# Substitutions in a minibinder against a *Methanobacterium* protein

The target is a dinitrogenase iron-molybdenum cofactor biosynthesis domain-containing protein from *Methanobacterium*.

Target sequence: MGDDQIKNILFPTEDEMGLNSPICPHFGKTPYLTLLKVEDDIIMDLKVFETQGRHAGGHATAAEVVLINDGDVVICGNLGGKAVEILGNGGVQVFSGANGTVSQAFHQWKNEDLKPGSLEPCTEGHH

Starting binder sequence: MRRRRRRKEILKSIFQIYEDEDGNYFVVVIEILRLADGRKIVRIRVTGYNPNGRKLELEVPLIVEGMSEEEIEEIIREELERILERLKRLLRAQ

A model of the two together, with the target as the first chain:
């Protein structure tokens, strides 16, 4: 019984071009986030968020944008431990090691080719 | 199952449609929200459509807590102009 349900999957991206946007390797410095709304591995919707503003009044950080938009999964290239902590505390799964475009990274994730970016590396101690 | 609880209150919502001289049209949704931690956010979402039916969307979420109504209106205007110009440029790319 695989329910699943709708998932909001976010990718740090270099531009606003949707499925063709290159993955930004640095989550915390990403200029955009691209959201895929996915149901049963089918892309139902795509949204793009600007996350590194030049606004004088302030802007939401990439992690805040993920949380405000009910992110379930983040798929990224490189991850920092602080970003993993913030997103994990918010209930977001993080996967690292993605490259290429959003479309390619989504395929990598579906194929289980990406590593979880948890604070629990493949060492003993915590299950 | 462990999703963040969606704890936000929409305080105001503005809906606008623009058409430009190239035949693009844009649907603009501006929402002023209060988050569970009390902070106020403006969310500006613009969806652009060119004459060929190509669609692009960009959303800009701004933290506006502590700003006057006049300051918030000015930021919305400036950001909306910027977003519209960006989407116009992107929609011209076939």
């Amino acid at each position: 019984m695989g329910d699943d349900q709708i998932k909001n999957i976010l990718f740090p991206t270099e531009d606003e071009m949707g499925l063709n946007s290159p993955i930004c390797p640095h989550f915390g410095k990403t200029p955009y986030l691209t959201l895929l709304k996915v149901e049963d591995d089918i892309i139902m919707d795509l949204k793009v968020f600007e996350t590194q503003g030049r606004h004088a009044g302030g802007h939401a950080t990439a992690a805040e944008v993920v949380l405000i938009n009910d992110g379930d999964v983040v798929i990224c290239g490189n991850l920092g431990g602080k970003a993993v902590e913030i997103l994990g505390n918010g209930g977001v799964q993080v996967f690292s090691g993605a490259n290429g475009t959003v479309s390619q990274a989504f395929h990598q994730w579906k194929n289980e080719d990406l590593k979880p970016g948890s604070l629990e590396p493949c060492t003993e101690g915590h299950h | 199952m462990r999703r963040r609880r969606r704890r936000k209150e929409i305080l105001k919502s503005i809906f606008q449609i623009y058409e430009d001289e190239d035949g693009n049209y844009f649907v603009v949704v501006i929402e002023i929200l209060r988050l569970a931690d009390g902070r106020k956010i403006v969310r500006i979402r613009v969806t652009g459509y060119n004459p060929n039916g190509r669609k692009l969307e960009l959303e800009v979420p701004l933290i506006v807590e502590g700003m006057s109504e006049e300051e918030i209106e000015e930021i919305i205007r400036e950001e909306l102009e910027r977003i519209l110009e960006r989407l116009k440029r992107l929609l011209r790319a076939q």

All structures and binding outcomes described here are computed predictions, not measurements.

## 1. Positions 3 and 75

The first mutant has leucine in place of both Arg3, in the binder's N-terminal loop, and Ile75, in its helix. Their original contacts are unknown because the starting design cannot be placed reliably on the target. The mutant ranks better and becomes the baseline for comparison. Neither leucine touches the target consistently, so contacts do not explain the gain.

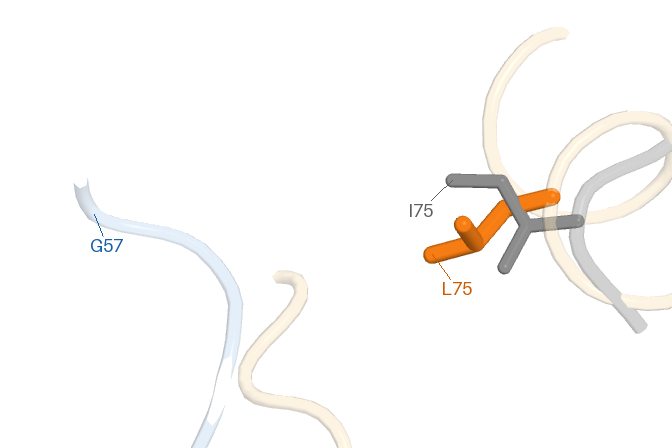
Leucine in place of Ile75 near target Gly57, with the old side chain gray, the new one orange and the target blue. Dashes in these pictures mark polar contacts in a single prediction; some don't hold up in repeat predictions, and the text doesn't count them.

## 2. Position 61

Phenylalanine is put in place of Pro61, which lies in the binder's fourth strand and rests on target Ala60. This mutant is predicted to bind far more tightly and is the new baseline.

Phe61 packs against target Phe49, Val65, Ile68 and Asn69 and forms a backbone hydrogen bond with Ala60. Elsewhere, binder Glu79 gains a hydrogen bond to target His59, while binder Val60 leaves target Glu50. The ring probably helps by covering a largely hydrophobic patch, and removing proline also frees a backbone amide to donate a hydrogen bond.

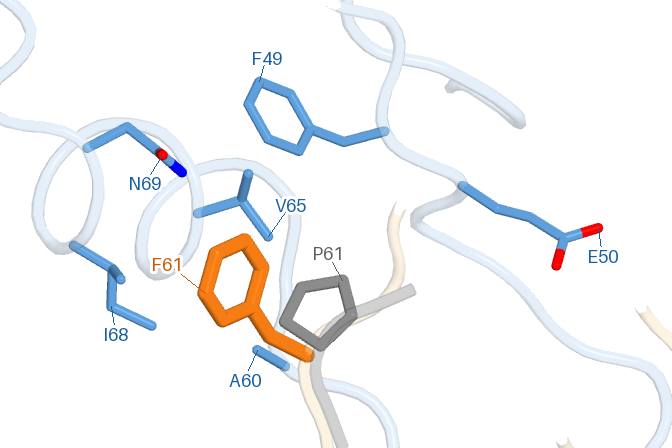
Phenylalanine in place of Pro61, with target Phe49, Ala60, Val65, Ile68 and Asn69.

## 3. Positions 35 and 79

Valine in place of Leu35 is paired with aspartate in place of Glu79. Leu35, in the second strand, packs against target Ile68. Glu79, in the helix, hydrogen-bonds to target His59 and lies near the like charge of Glu50.

The ranking is essentially unchanged, and the baseline stays. Val35 only grazes Ile68, while Asp79 keeps the hydrogen bond and is no longer close to Glu50. Lost packing and relieved repulsion may cancel, or both may be minor.

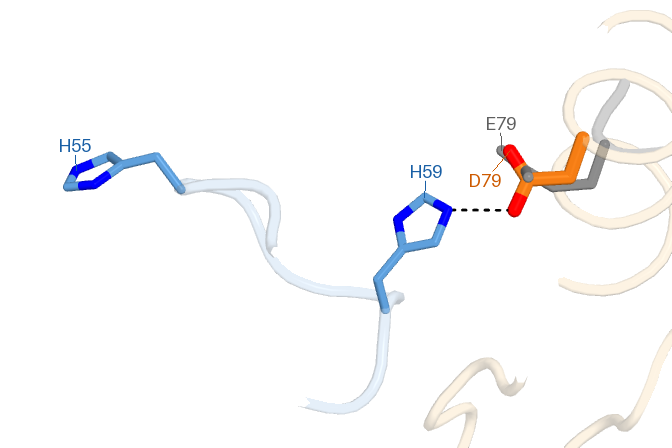
Aspartate in place of Glu79, with target His55 and His59.

## 4. Positions 3 and 61

This mutant has arginine in place of Leu3, which has no stable contact, and proline in place of Phe61, which covers the target's Phe49 patch. It ranks far worse and is discarded.

Arg3 makes no stable contact either, and Pro61 merely brushes target Glu50, His59, Ala60 and Val65, without the backbone bond. Binder Val60 returns to Glu50, but binder Ile41 and Glu79 lose target Ile68 and His59, respectively. Given mutant 2, position 61 is the likely cause.

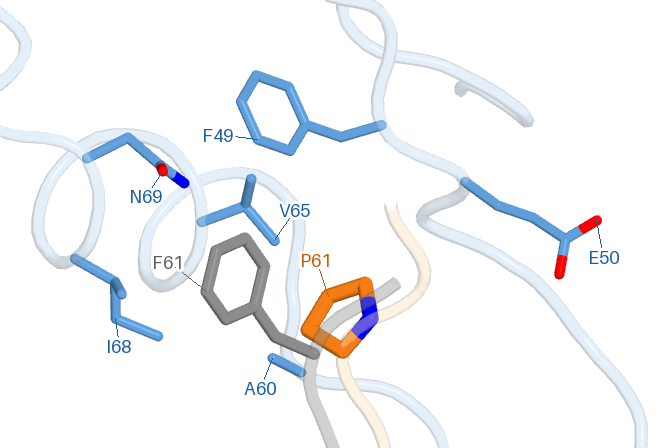
Proline in place of Phe61, with target Phe49, Ala60, Val65 and Ile68.

## 5. Positions 8 and 39

The substitutions are tyrosine in place of Lys8 and lysine in place of Arg39. Lys8, in the first strand, hydrogen-bonds to the backbone of target Ile68, and Arg39, in the third, forms a salt bridge with target Glu64. The pair outperforms the baseline in silico and is carried forward.

Tyr8 packs on Ile68, Lys39 keeps the salt bridge, and the binder shifts on the target. Its Arg7 now lies against target Leu67 and hydrogen-bonds to the backbone of Leu67 and Gly90. Binder Ile41, Phe61 and Glu79 lose target Ile68, Asn69 and His59, respectively. A ring plausibly suits the nonpolar Ile68, but neither substitution can be credited separately.

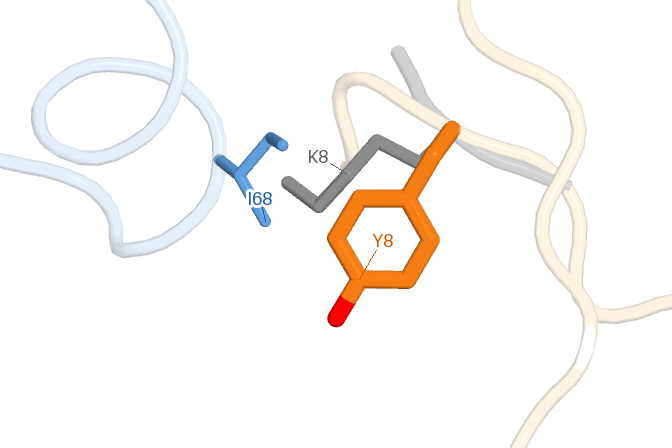
Tyrosine in place of Lys8 beside target Ile68, with the old binder laid onto the new pose.

## 6. Positions 7 and 86

Next come tyrosine in place of Arg7, the loop residue touching target Leu67 and Gly90, and lysine in place of Arg86, a helix residue paired with target Glu16. Predicted binding is tighter, and this mutant becomes the baseline.

Tyr7 gives up the hydrogen bonds and packs against target Glu64, Leu67 and Ile68, while binder Arg4 leaves target Asp70. Lys86 forms salt bridges with target Glu16 and Glu50 and hydrogen-bonds to Tyr32. The gain could come from broader coverage of the target helix, a better-placed positive charge, or both.

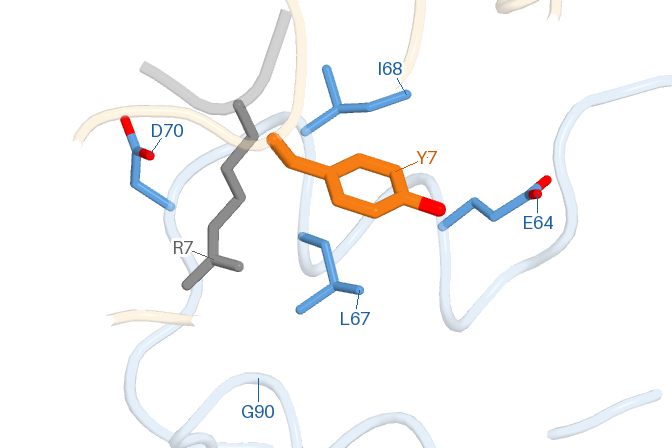
Tyrosine in place of Arg7, with target Glu64, Leu67, Ile68 and Gly90.

## 7. Positions 63 and 91

Valine in place of Ile63 is combined with phenylalanine in place of Leu91, a helix residue without a regular target partner. Ile63, in the fourth strand, packs on target Gly58 and His59, and its backbone hydrogen-bonds to His55 and Gly58.

The pair is predicted to be harmless, but is not adopted. Val63 preserves all these contacts, and Phe91 gains none. A smaller β-branched hydrophobic residue appears sufficient against this target loop.

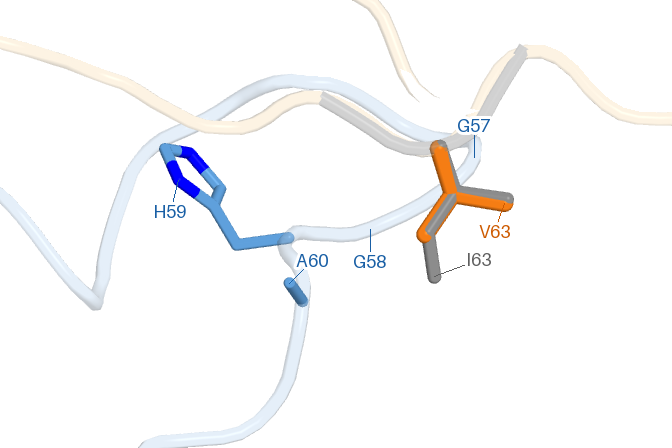
Valine in place of Ile63, with target Gly57, Gly58, His59 and Ala60.

## 8. Positions 2 and 63

Here the binder carries histidine in place of Arg2, which has no lasting contact, and serine in place of Ile63, which lies against the target's His55 loop. It is predicted to bind more weakly, so the baseline is retained.

His2 finds no partner. Ser63 keeps the bond to Gly58 and the packing on His59, but loses the bond to His55 and the packing on Gly58. Binder Met67 also leaves His55. Binder Leu33, Leu35 and Ile41 gain contacts with target Ile68, Glu64 and Ala60, respectively, without making up the difference. A small polar residue may hold the loop poorly, although serine is not tested alone.

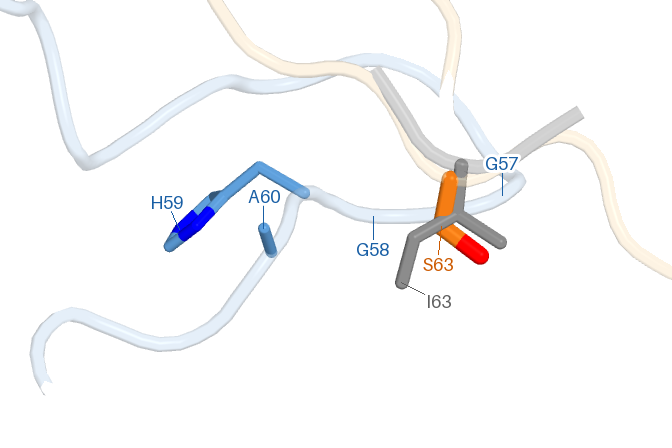
Serine in place of Ile63, with target Gly57, Gly58, His59 and Ala60.

## 9. Position 48

Alanine is introduced in place of Gly48, a third-strand residue that does not engage the target. The ranking holds level and the baseline stands. Ala48 also stays clear of the target, so its methyl group presumably has nothing to add to the interface.

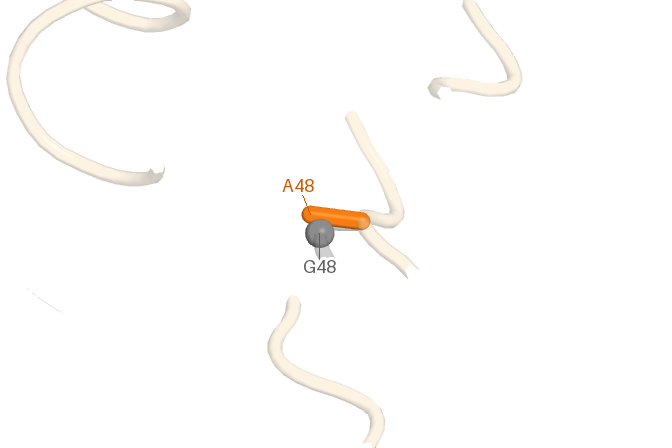
Alanine in place of Gly48, with no target residue close enough to draw.

## 10. Position 93

This mutant has leucine in place of Ala93, which sits near the binder's C-terminus without steady contact. No appreciable change in binding is predicted, and alanine is kept. The larger side chain likewise finds no target surface to cover.

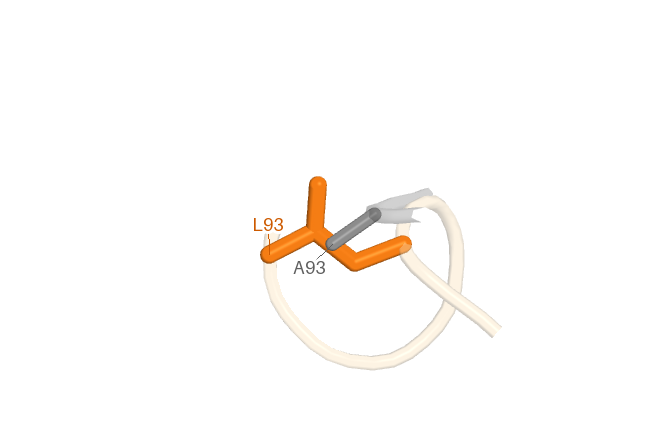
Leucine in place of Ala93, with no target residue within drawing range.

## 11. Positions 45 and 63

Serine in place of Arg45 accompanies valine in place of Ile63. Arg45, in the third strand, is near the like-charged target Lys47, while Ile63 holds the target's His55 loop. The mutant ranks alongside the baseline and does not replace it.

Val63 again preserves the loop contacts, and Ser45 has no partner. The repulsion is gone, but binder Glu57 now only packs on Lys47 instead of forming a salt bridge, which may offset any benefit.

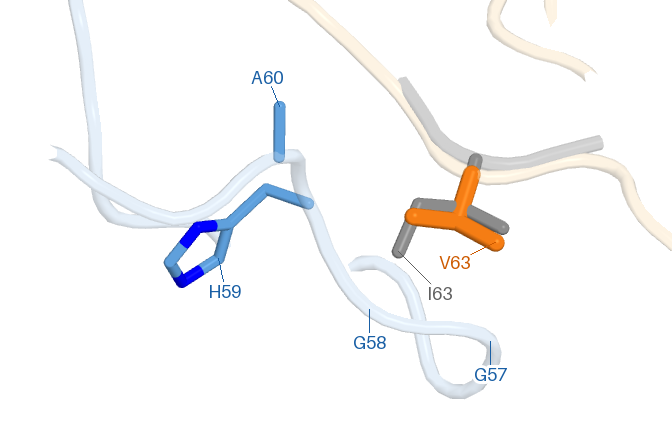
Valine in place of Ile63, beside target Gly58 and His59.

## 12. Positions 7 and 82

The binder receives tryptophan in place of Tyr7 and lysine in place of Arg82. Tyr7 covers target Glu64, Leu67 and Ile68, and Arg82, in the helix, forms a salt bridge with target Glu50. This mutant underperforms by a wide margin in silico and is dropped.

Trp7 packs only on Leu67, and Lys82 loses the salt bridge, just skimming target Arg54. Binder Leu58 leaves Glu50, and binder Ile63 and Met67 lose target His55, though Ile63 gains Ala60. Lysine may lack the reach needed for Glu50, but this mutant cannot separate the two substitutions.

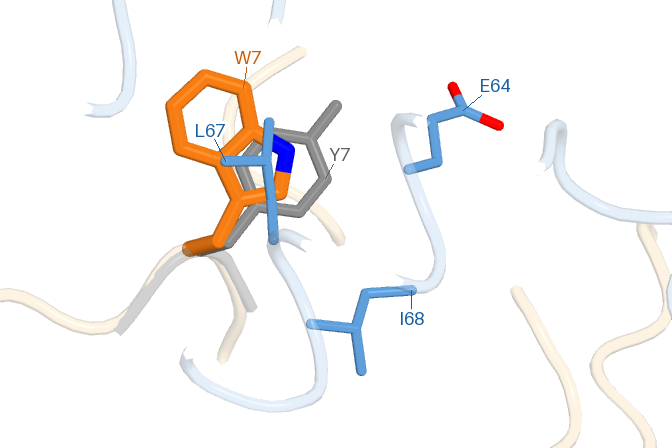
Tryptophan in place of Tyr7, with target Glu64, Leu67 and Ile68.

## 13. Positions 43 and 57

Serine in place of Arg43 is tested with lysine in place of Glu57. Arg43, in the third strand, hydrogen-bonds to target Asn69, and Glu57, in the fourth, pairs with target Lys47. Together they are predicted to be harmless, and the baseline is unchanged.

Ser43 loses the hydrogen bond. Lys57 forms a salt bridge with target Asp45, packs on Lys47 and makes a backbone bond with Val48. The charge reversal is probably tolerated because the target offers partners of both signs here.

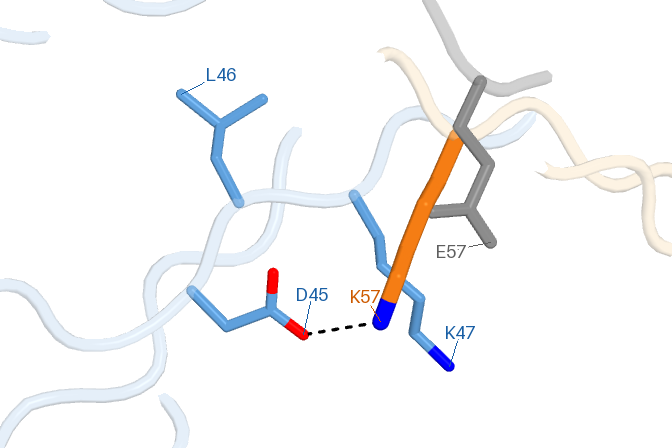
Lysine in place of Glu57, with target Asp45, Leu46 and Lys47.

## 14. Positions 63 and 86

This mutant places glutamine where Ile63 meets the target's His55 loop, and tryptophan in place of Lys86, which engages target Glu16, Glu50 and Tyr32. Much weaker binding is predicted, and neither substitution is kept.

Gln63, like serine, loses the His55 bond and the Gly58 packing. Trp86 simply rests on Glu16. Binder Glu57 loses its salt bridge, Met67 leaves target His55 and Leu90 leaves target Glu16. Binder Arg6, Leu35 and Ile41 gain target Asp70, Glu64 and Ala60, respectively. Loosening the loop and removing a positive charge from an acidic site could both contribute.

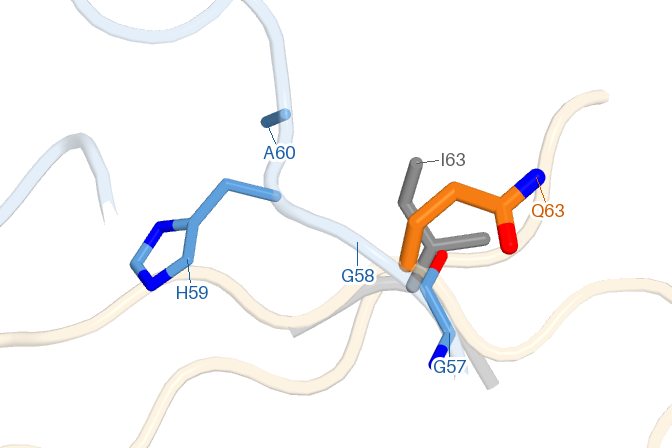
Glutamine in place of Ile63, with target Gly57, Gly58, His59 and Ala60.

## 15. Positions 8 and 61

Methionine in place of Tyr8 is paired with leucine in place of Phe61. Both original rings touch target Ile68, and Phe61 also covers Phe49 and Val65. The mutant ranks about equally with the baseline, which stays.

Both replacements reproduce the packing, and Leu61 retains the backbone bond to target Ala60. These sites seem to need hydrophobic bulk rather than aromaticity.

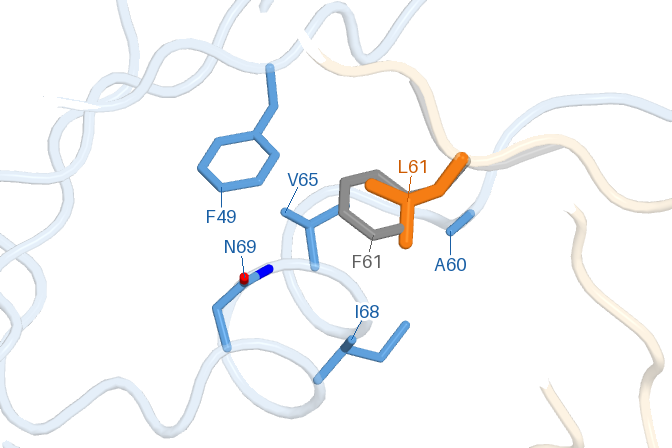
Leucine in place of Phe61, with target Phe49, Ala60, Val65 and Ile68.

## 16. Position 7

Tryptophan in place of Tyr7, which spans target Glu64, Leu67 and Ile68, is now the sole substitution. It is predicted to be harmless, though tyrosine is retained.

Trp7 again packs only on Leu67, so the wider coverage appears dispensable. The large loss in mutant 12 therefore probably stems from lysine in place of Arg82, alone or in combination with the tryptophan.

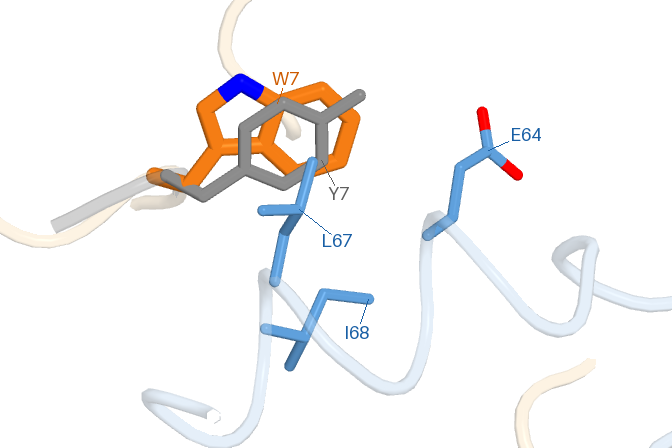
Tryptophan alone in place of Tyr7, with target Glu64, Leu67 and Ile68.

## 17. Positions 2 and 5

Lysine is put in place of both Arg2 and Arg5, N-terminal loop residues with no persistent target contact. The ranking barely moves, and the baseline remains. The lysines conserve the charge and find no partners, which likely explains the lack of effect.

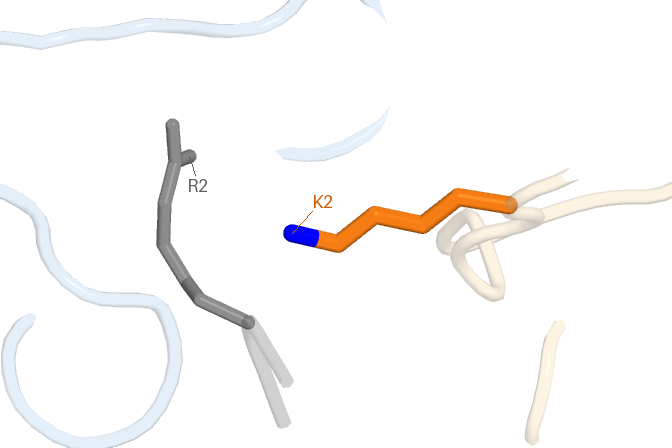
Lysine in place of Arg2, with the old binder laid onto the new pose and no target residue near enough to draw.

## The best design and the target's preferences

Mutant 6 is the best design, ranking far better than the start and having a confidently predicted interface. It carries Leu3, Tyr7, Tyr8, Lys39, Phe61, Leu75 and Lys86.

Final binder sequence: MRLRRRYYEILKSIFQIYEDEDGNYFVVVIEILRLADGKKIVRIRVTGYNPNGRKLELEVFLIVEGMSEEEIEELIREELERILEKLKRLLRAQ

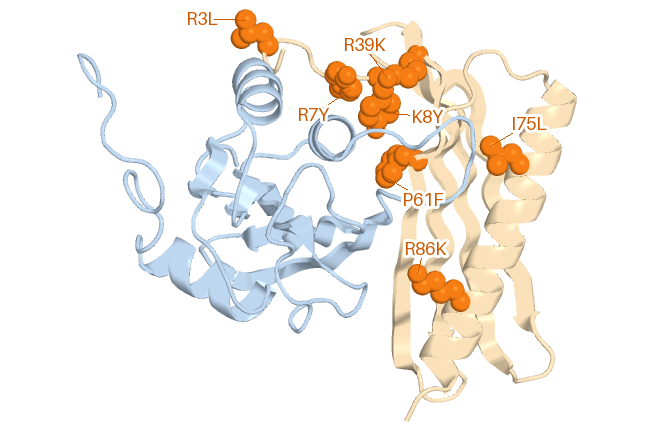
The final complex, with the target pale blue, the binder pale orange and side chains that differ from the start as orange spheres.

The predictions favor an interface built on the binder's fourth strand, where Glu59, Phe61 and Ile63 form backbone hydrogen bonds with the target. The clearest preference is for a bulky hydrophobic residue at position 61, phenylalanine or leucine, over target Phe49, Val65 and Ile68. Isoleucine or valine suits position 63, against target Gly58 and His59. On the target helix, the models accommodate an aromatic residue at binder position 7 beside Leu67, and tyrosine or methionine at position 8 on Ile68.

Positive charge is favored opposite the target's acidic residues: arginine at binder position 82 for Glu50, lysine at 86 for Glu16 and Glu50, and either at 39 for Glu64. Position 57 tolerates either charge, and the substitutions tried at non-contacting positions 5, 48, 91 and 93 offer no predicted benefit.

Above all, the predictions argue against proline at position 61. They also caution against serine or glutamine at 63, lysine at 82 and tryptophan at 86, although each of these is seen only alongside another substitution.